Engineer: The target is a trypsin inhibitor from Rotaria: MCASPALCIAPRHVYAGIISNKTNKPVLCTIHYSSKANNNADESISVTLDSGGRAFIPEREYQPTPEATFTCRKIVSRIDVQADKQSFSLEQPFDGVTCPVTEWKFDIHDERIASINPNMQT

The starting binder is a nanobody, numbered sequentially along its chain: QVQLQESGGGLVQPGGSLRLSCAASGRTSGIYLASWFRQAPGKEREFVATASWNNDNAFYADSVQGRFTVSRDNAKNTVYLQMNSLKPEDTAVYYCAIKQFRRYGPSKDYWGQGTQVTVSS

Structure prediction before any mutation:
């Protein structure tokens, strides 16, 4: 777990996580990734989730330029859900994210998506 | 701007099959979903199926599950709707719609002009 440094503000980025369908109906969710250093590398990945289903939101890499010898990680920028008769979205910054994370949780409910820190005690 | 052209509609007997096409042209970067809707005379437009533009995921209305299949041809920027075991209640104008992600502002929706499917006994 990282914390904001005293001398700068840590970015509130989600690089990876899990998305869970907490509804009683199937949904189609789309994960949008932003590739801040390379707009041409922006990406969207869709997954169908049955009732109670879940899927990983995988970490994605990109080259910031064609000449780069290193990669950057894409940032989860938005999640869209298409359900039976409605659709809804959740955009960054996500509630509870205070530093870069690779293990975040999103729960899909009937009309919203919850952003959940998976490391919090219950 | 994205332009959509549907094709493949027509007249078919119950139990028959048709394959609809939706070809996208113009500024197609950022498209992430392609959907099929249909509207029968005097009824509200209803959802039929959605295909991911970028992978094989799809989502279907209950009324067509198991009979209709979406697919895509990335080289042609085209999405297909394979309609099998057609019933008279599938008669409608079928519309293709796509969603295009915008980094700033809401996603853009684009609609085709529609293609008629008629299933008659």
């Amino acid at each position: 777990m990282c914390a904001s440094p005293a001398l700068c503000i840590a970015p509130r980025h989600v690089y990876a996580g899990i998305i869970s369908n907490k509804t009683n109906k199937p949904v189609l969710c789309t994960i949008h990734y932003s590739s801040k250093a390379n707009n041409n590398a922006d990406e969207s990945i869709s997954v169908t989730l049955d009732s109670g289903g879940r899927a990983f939101i995988p970490e994605r890499e990109y080259q910031p330029t064609p000449e780069a010898t290193f990669t950057c990680r894409k940032i989860v920028s938005r999640i869209d859900v298409q359900a039976d008769k409605q659709s809804f979205s959740l955009e960054q910054p996500f509630d509870g994210v205070t530093c870069p994370v690779t293990e975040w949780k999103f729960d899909i409910h009937d009309e919203r998506i919850a952003s959940i820190n998976p490391n919090m005690q219950t | 701007q994205v332009q959509l052209q549907e094709s493949g509609g027509g007249l078919v007997q119950p139990g028959g099959s048709l394959r609809l096409s939706c070809a996208a042209s113009g500024r197609t970067s950022g498209i992430y979903l392609a959907s099929w809707f249909r509207q029968a005379p005097g009824k509200e437009r209803e959802f039929v199926a959605t295909a991911s533009w970028n992978n094989d995921n799809a989502f279907y209305a209950d009324s067509v599950q198991g009979r209709f299949t979406v697919s895509r041809d990335n080289a042609k920027n085209t999405v297909y709707l394979q309609m099998n075991s057609l019933k008279p209640e599938d008669t409608a104008v079928y519309y293709c719609a796509i969603k295009q992600f915008r980094r700033y502002g809401p996603s853009k929706d684009y609609w085709g002009q529609g293609t008629q499917v008629t299933v008659s006994s």

Analyst: All structures and outcomes here are computed, and none has been measured in an experiment.

Engineer: In the first trial, can I order S52P without worrying about losing predicted binding?

Analyst: No, binding is predicted to drop. The binder's S52 is in CDR2, and neither the start nor this variant settles reliably on the target, so there are no trustworthy contacts to compare. Proline removes a hydroxyl and a backbone hydrogen-bond donor while stiffening the chain, which may not suit this loop. The start remains the best design so far.

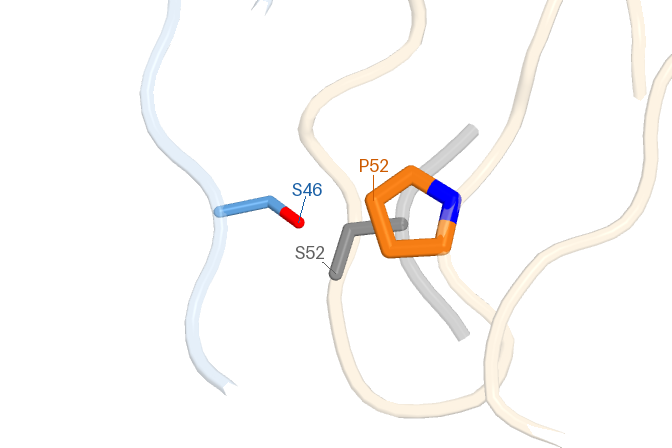
S52P near the target's S46, with the old side chain in gray, the new one in orange and target residues in blue. Here and below, any dashes link polar atoms that lie close in one sampled model; only those that persist from model to model count as bonds in the text.

Engineer: Is the F59Y+S107T variant predicted to outperform the best design so far at binding?

Analyst: No, it underperforms in the model. The binder gains a hydroxyl on its CDR2 ring at 59 and a methyl group at 107 in CDR3. Its placement stays uncertain, so contacts offer no explanation, and neither change can be blamed individually. Both are dropped.

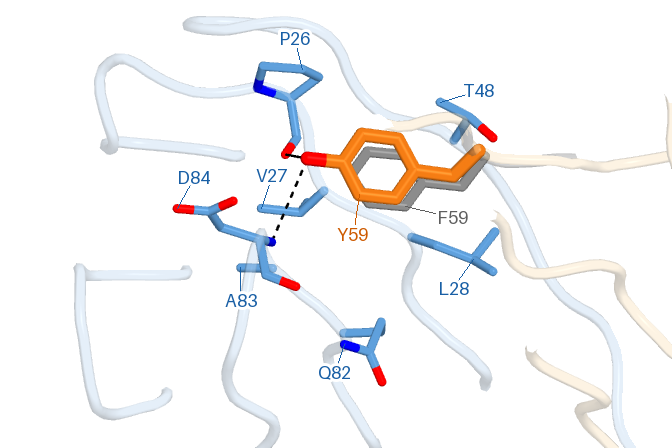
F59Y with the target's P26, V27, L28, T48, Q82, A83 and D84.

Engineer: True or false: the R103N variant would outperform the best design so far in predicted binding.

Analyst: False, it would underperform. A long, positively charged side chain in the binder's CDR3 becomes a short, neutral amide, and the way the two proteins meet is still unresolved. Simply removing this charge does not appear to help, so the start stays in place.

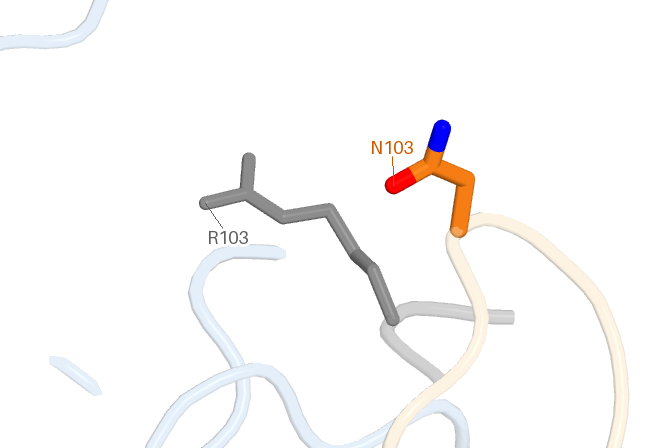
R103N, with the old binder laid onto the new pose and no target residue close enough to draw.

Engineer: Does F101Q+R103Y make the modelled binder stickier to the target?

Analyst: Yes, it is predicted to be stickier, and a credible binding arrangement now emerges. In the binder's CDR3, Q101 hydrogen bonds to S44 on a target strand, and Y103 makes a backbone hydrogen bond with N40 in a target loop. Glutamine offers polar groups that phenylalanine lacks, which plausibly suits a serine neighbour. The changes arrive together, though, so the credit cannot be divided. Both are carried forward.

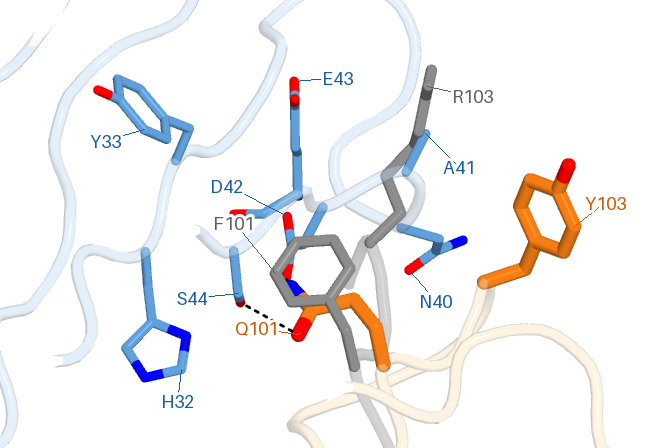
F101Q+R103Y, with the old binder laid onto the new pose, beside the target's H32, Y33 and N40 through S44.

Engineer: Going by the predictions, is N55V safe to order without losing binding?

Analyst: No, binding is expected to fall sharply. The binder's N55, in CDR2, hydrogen bonds to the backbone of the target's S46. Valine's side chain cannot make that bond, and the variant has no dependable position on the target. The inference is that this stretch of target strand needs a polar partner. N55 stays.

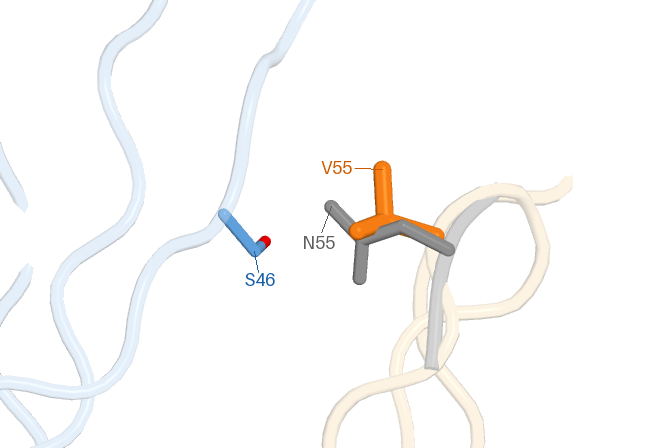
N55V laid onto the earlier design's pose, next to the target's S46.

Engineer: Does R102T beat the best design so far in computed binding?

Analyst: No, it underperforms by a wide margin, and the model can no longer place it reliably. The binder's R102 only grazes the target's N40, so its direct contact does not explain such a loss. Arginine might support the shape of CDR3, or a branched threonine might disturb it, but both ideas are conjecture. R102 is kept.

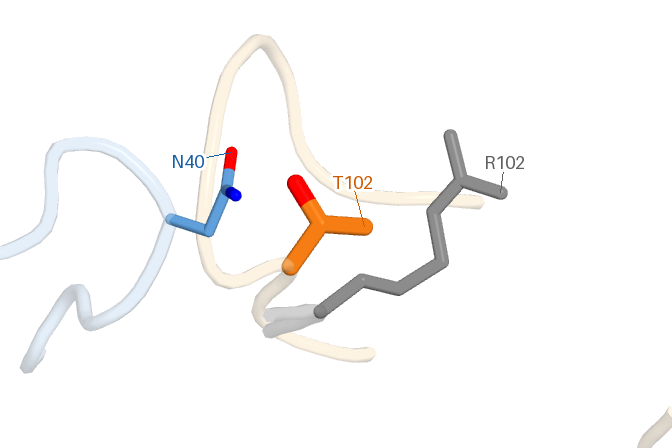
R102T laid onto the earlier design's pose, near the target's N40.

Engineer: True or false: Y103F+Y104M would bind the target better in the model.

Analyst: False, it is predicted to bind less well. In the binder's CDR3, Y103 has its backbone hydrogen bond with the target's N40, while Y104 just brushes that residue. With both replaced, the docking becomes uncertain. Phenylalanine could still make a backbone bond, so the contacts give no clear cause. Losing the tyrosine hydroxyls may matter beside this polar loop, but the two changes cannot be separated. Neither is kept.

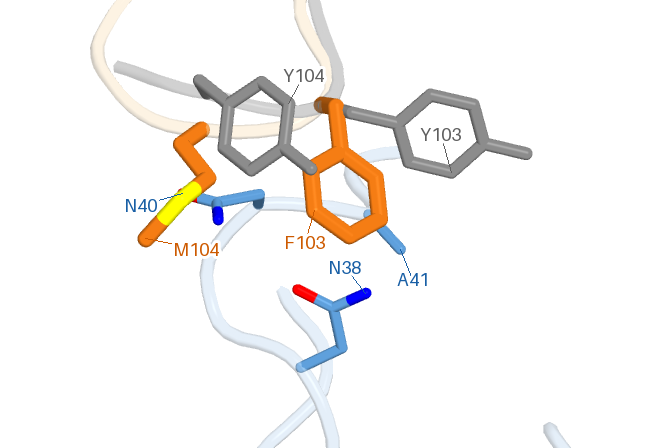
Y103F+Y104M laid onto the earlier design's pose, with the target's N38, N40 and A41.

Engineer: Is Y104N expected to make the binder stickier?

Analyst: Yes, stickier. Locally there is little to explain it, since the binder's N104 skims the target's N40 much as the tyrosine does. The gain appears elsewhere, where the binder's framework residue D62 forms a salt bridge with the target's K25. A smaller polar side chain may let the whole binder settle a little differently. Y104N joins the best design so far.

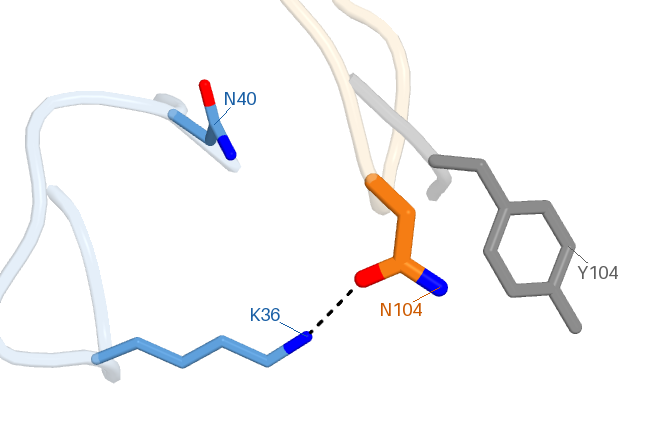
Y104N with the target's K36 and N40.

Engineer: Can I order Y32N+T50L and expect binding to hold up?

Analyst: No, the prediction is a large drop. The binder's Y32, in CDR1, lies against the target's T30, H32 and S44, and its T50, in CDR2, rests on the target's L28. After the changes, no convincing complex forms. Asparagine cannot cover the strand surface as a ring does, and leucine may be too bulky for the space threonine fills. Either or both could be responsible, and both are discarded.

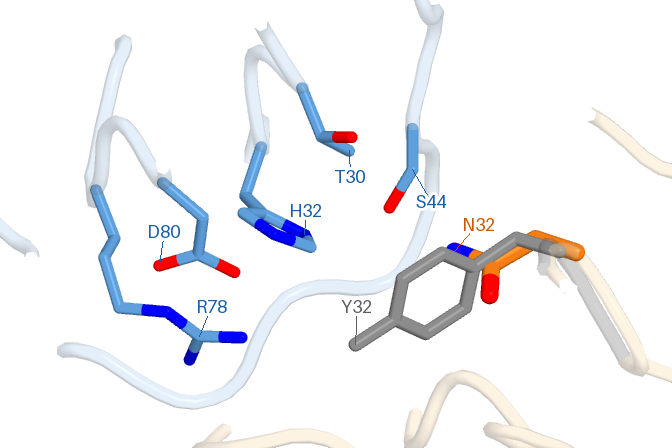
Y32N laid onto the earlier design's pose, with the target's T30, H32, S44, R78 and D80.

Engineer: Does the N57Q variant outperform the best design so far in predicted binding?

Analyst: Yes, it outperforms. The binder's N57, in CDR2, hydrogen bonds to the backbone of the target's S46. Glutamine instead reaches along that strand, packing against V47 and hydrogen bonding to both the backbone and side chain of T48. The amide chemistry is the same, so the extra methylene probably supplies the reach for a better fit. Q57 is carried forward.

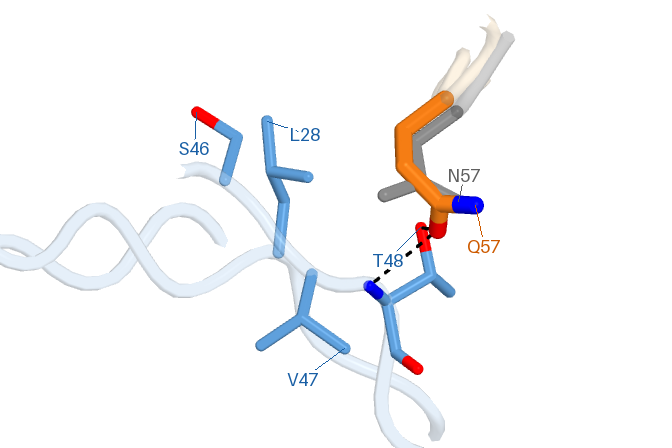
N57Q with the target's L28, S46, V47 and T48.

Engineer: True or false: Y32H+Q57Y would improve on the best design so far in modelled binding.

Analyst: False, it would do far worse, with no reliable placement. At this stage the binder's Y32 hydrogen bonds to the target's R78 as well as covering T30, H32 and S44, and histidine is shorter and lacks the hydroxyl. At binder position 57, a bulky ring replaces the flexible amide that engages the target's V47 and T48. Each is a plausible cause, but this trial isolates neither. The binder keeps Y32 and Q57.

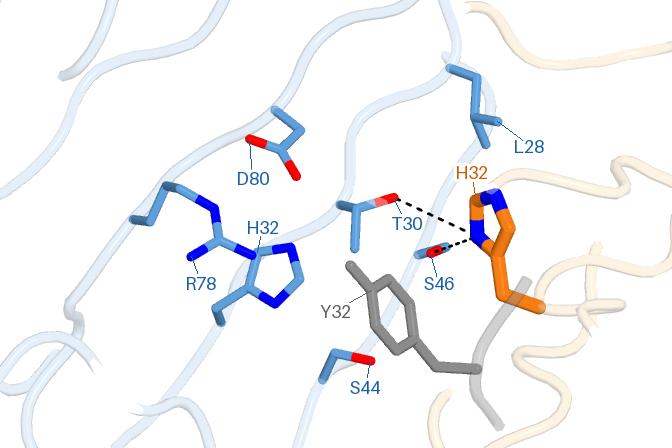
Y32H with the target's L28, T30, H32, S44, S46, R78 and D80.

Engineer: Does Q57D on its own make the binder stickier in the predictions?

Analyst: No, much less sticky. The modelled complex becomes unreliable, and the binder's contacts from Q57 to the target's V47 and T48 cannot be counted on. Aspartate is shorter, negatively charged and unable to donate a side-chain hydrogen bond. Asparagine is just as short yet supports a credible complex, so length alone is an unlikely explanation. The site seems to favor a neutral amide, and Q57 stays.

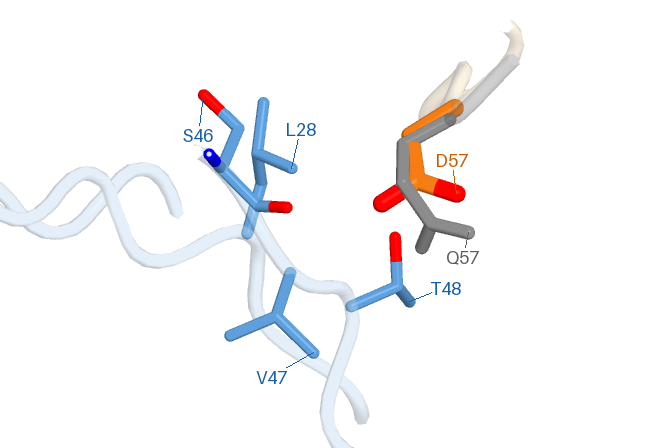
Q57D with the target's L28, S46, V47 and T48.

Engineer: Could I order T50N without a predicted loss of binding?

Analyst: No, binding likely drops steeply, and the binder again lacks a settled position. Its T50 sits against the target's hydrophobic L28, and asparagine trades threonine's methyl group for a larger, more polar end. Leucine also fares badly here, although only alongside Y32N. A reasonable inference is that this spot suits something compact with some nonpolar surface. T50 is retained.

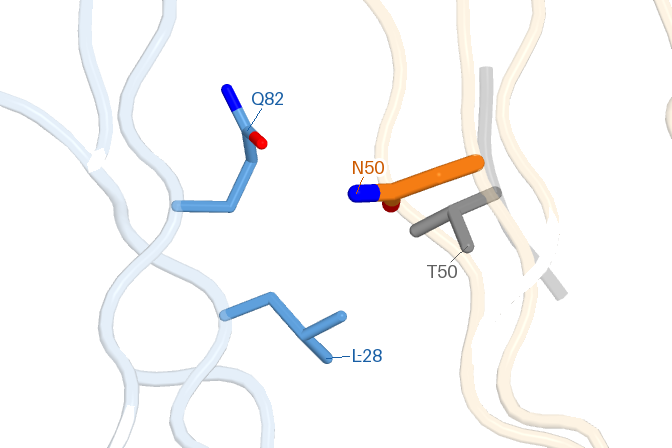
T50N with the target's L28 and Q82.

Engineer: Is S107K computed to bind better than the best design so far?

Analyst: No, it underperforms. The binder's S107, in CDR3, has only a glancing contact with the target's R78. Lysine packs against that arginine but brings positive charges close together, and other contacts shift as well. The binder's Q101 switches its hydrogen bond from the target's S44 to R78, and binder N54 picks up one to S44. Binder Y32 stops packing on S44, while Y103 moves its packing from the target's K36 to D42. Repulsion probably contributes to the loss, though the rearrangement may too. S107 stays.

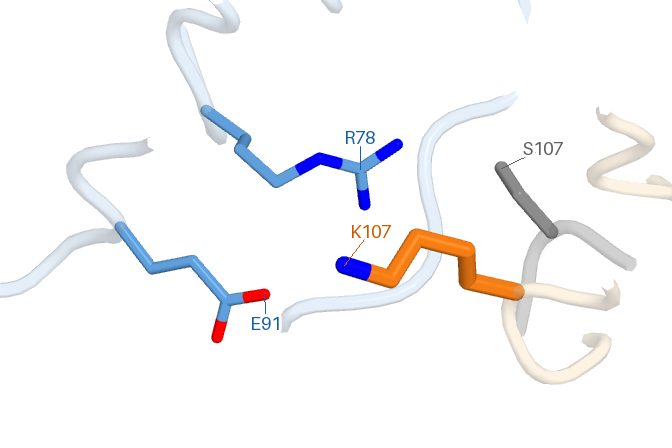
S107K with the target's R78 and E91.

Engineer: True or false: the Q101H variant would outperform the best design so far in predicted binding.

Analyst: True, it would outperform it. The binder's Q101 packs against the target's A41, D42 and E43, hydrogen bonding to S44 and the backbone of E43. Histidine keeps that packing and the S44 bond, shifts the backbone bond to A41, and adds packing on the target's H32. Elsewhere, the binder's A58 gains a backbone hydrogen bond with the target's T48, while binder Y32 loses its bond to R78. Histidine seems to suit the site by combining a flat ring with the hydrogen bonding that the original phenylalanine lacks. H101 is kept.

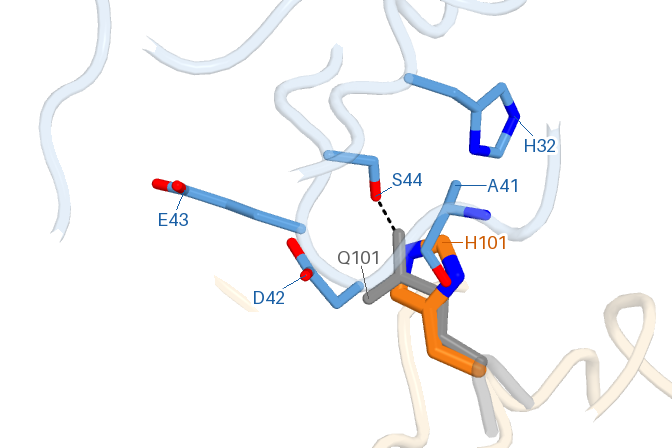
Q101H with the target's H32, A41, D42, E43 and S44.

Engineer: Which design comes out best overall?

Analyst: The one carrying N57Q+F101H+R103Y+Y104N relative to the start. Its predicted binding is far better, and its interface is modelled with confidence.

Its sequence is: QVQLQESGGGLVQPGGSLRLSCAASGRTSGIYLASWFRQAPGKEREFVATASWNNDQAFYADSVQGRFTVSRDNAKNTVYLQMNSLKPEDTAVYYCAIKQHRYNGPSKDYWGQGTQVTVSS

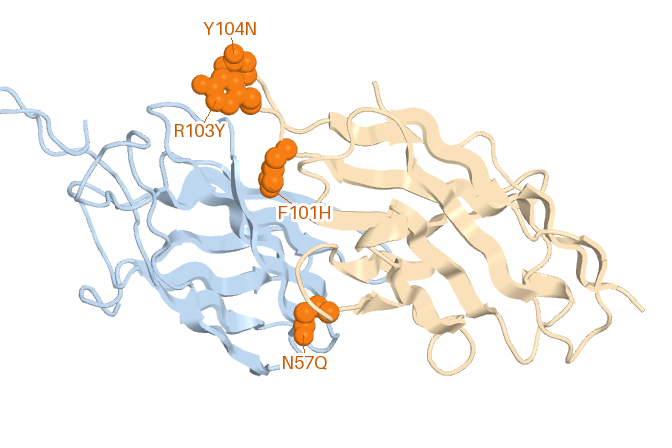
The whole final complex, with the target in pale blue, the binder in pale orange and the side chains that differ from the start as orange spheres.

Engineer: So what does this target want from a binder?

Analyst: The predictions favor polar partners along the target's A41 to T48 stretch. That means a hydrogen-bonding ring at binder position 101, asparagine at 55 for the backbone of S46, and the longer amide of glutamine at 57 for V47 and T48, supported by the backbone of binder A58.

The neighbouring surface is covered by packing. The binder's Y32 lies on the target's T30 and H32, its compact T50 on L28, and its F59 across P26, V27, L28, Q82 and A83, though neither ring is changed on its own in any trial. The framework contributes too, with binder F47 against the target's Q82 and binder E46 in a salt bridge with K85. Binder D62 packs and makes a backbone hydrogen bond with the target's D84, despite their like charges.

In CDR3, the predictions favor keeping R102 and having a small polar residue at 104, for reasons the contacts leave unclear, alongside Y103, which ends with a backbone hydrogen bond to the target's K36. They argue against valine at binder position 55, aspartate at 57, asparagine at 50, and a positive charge at 107 beside the target's R78.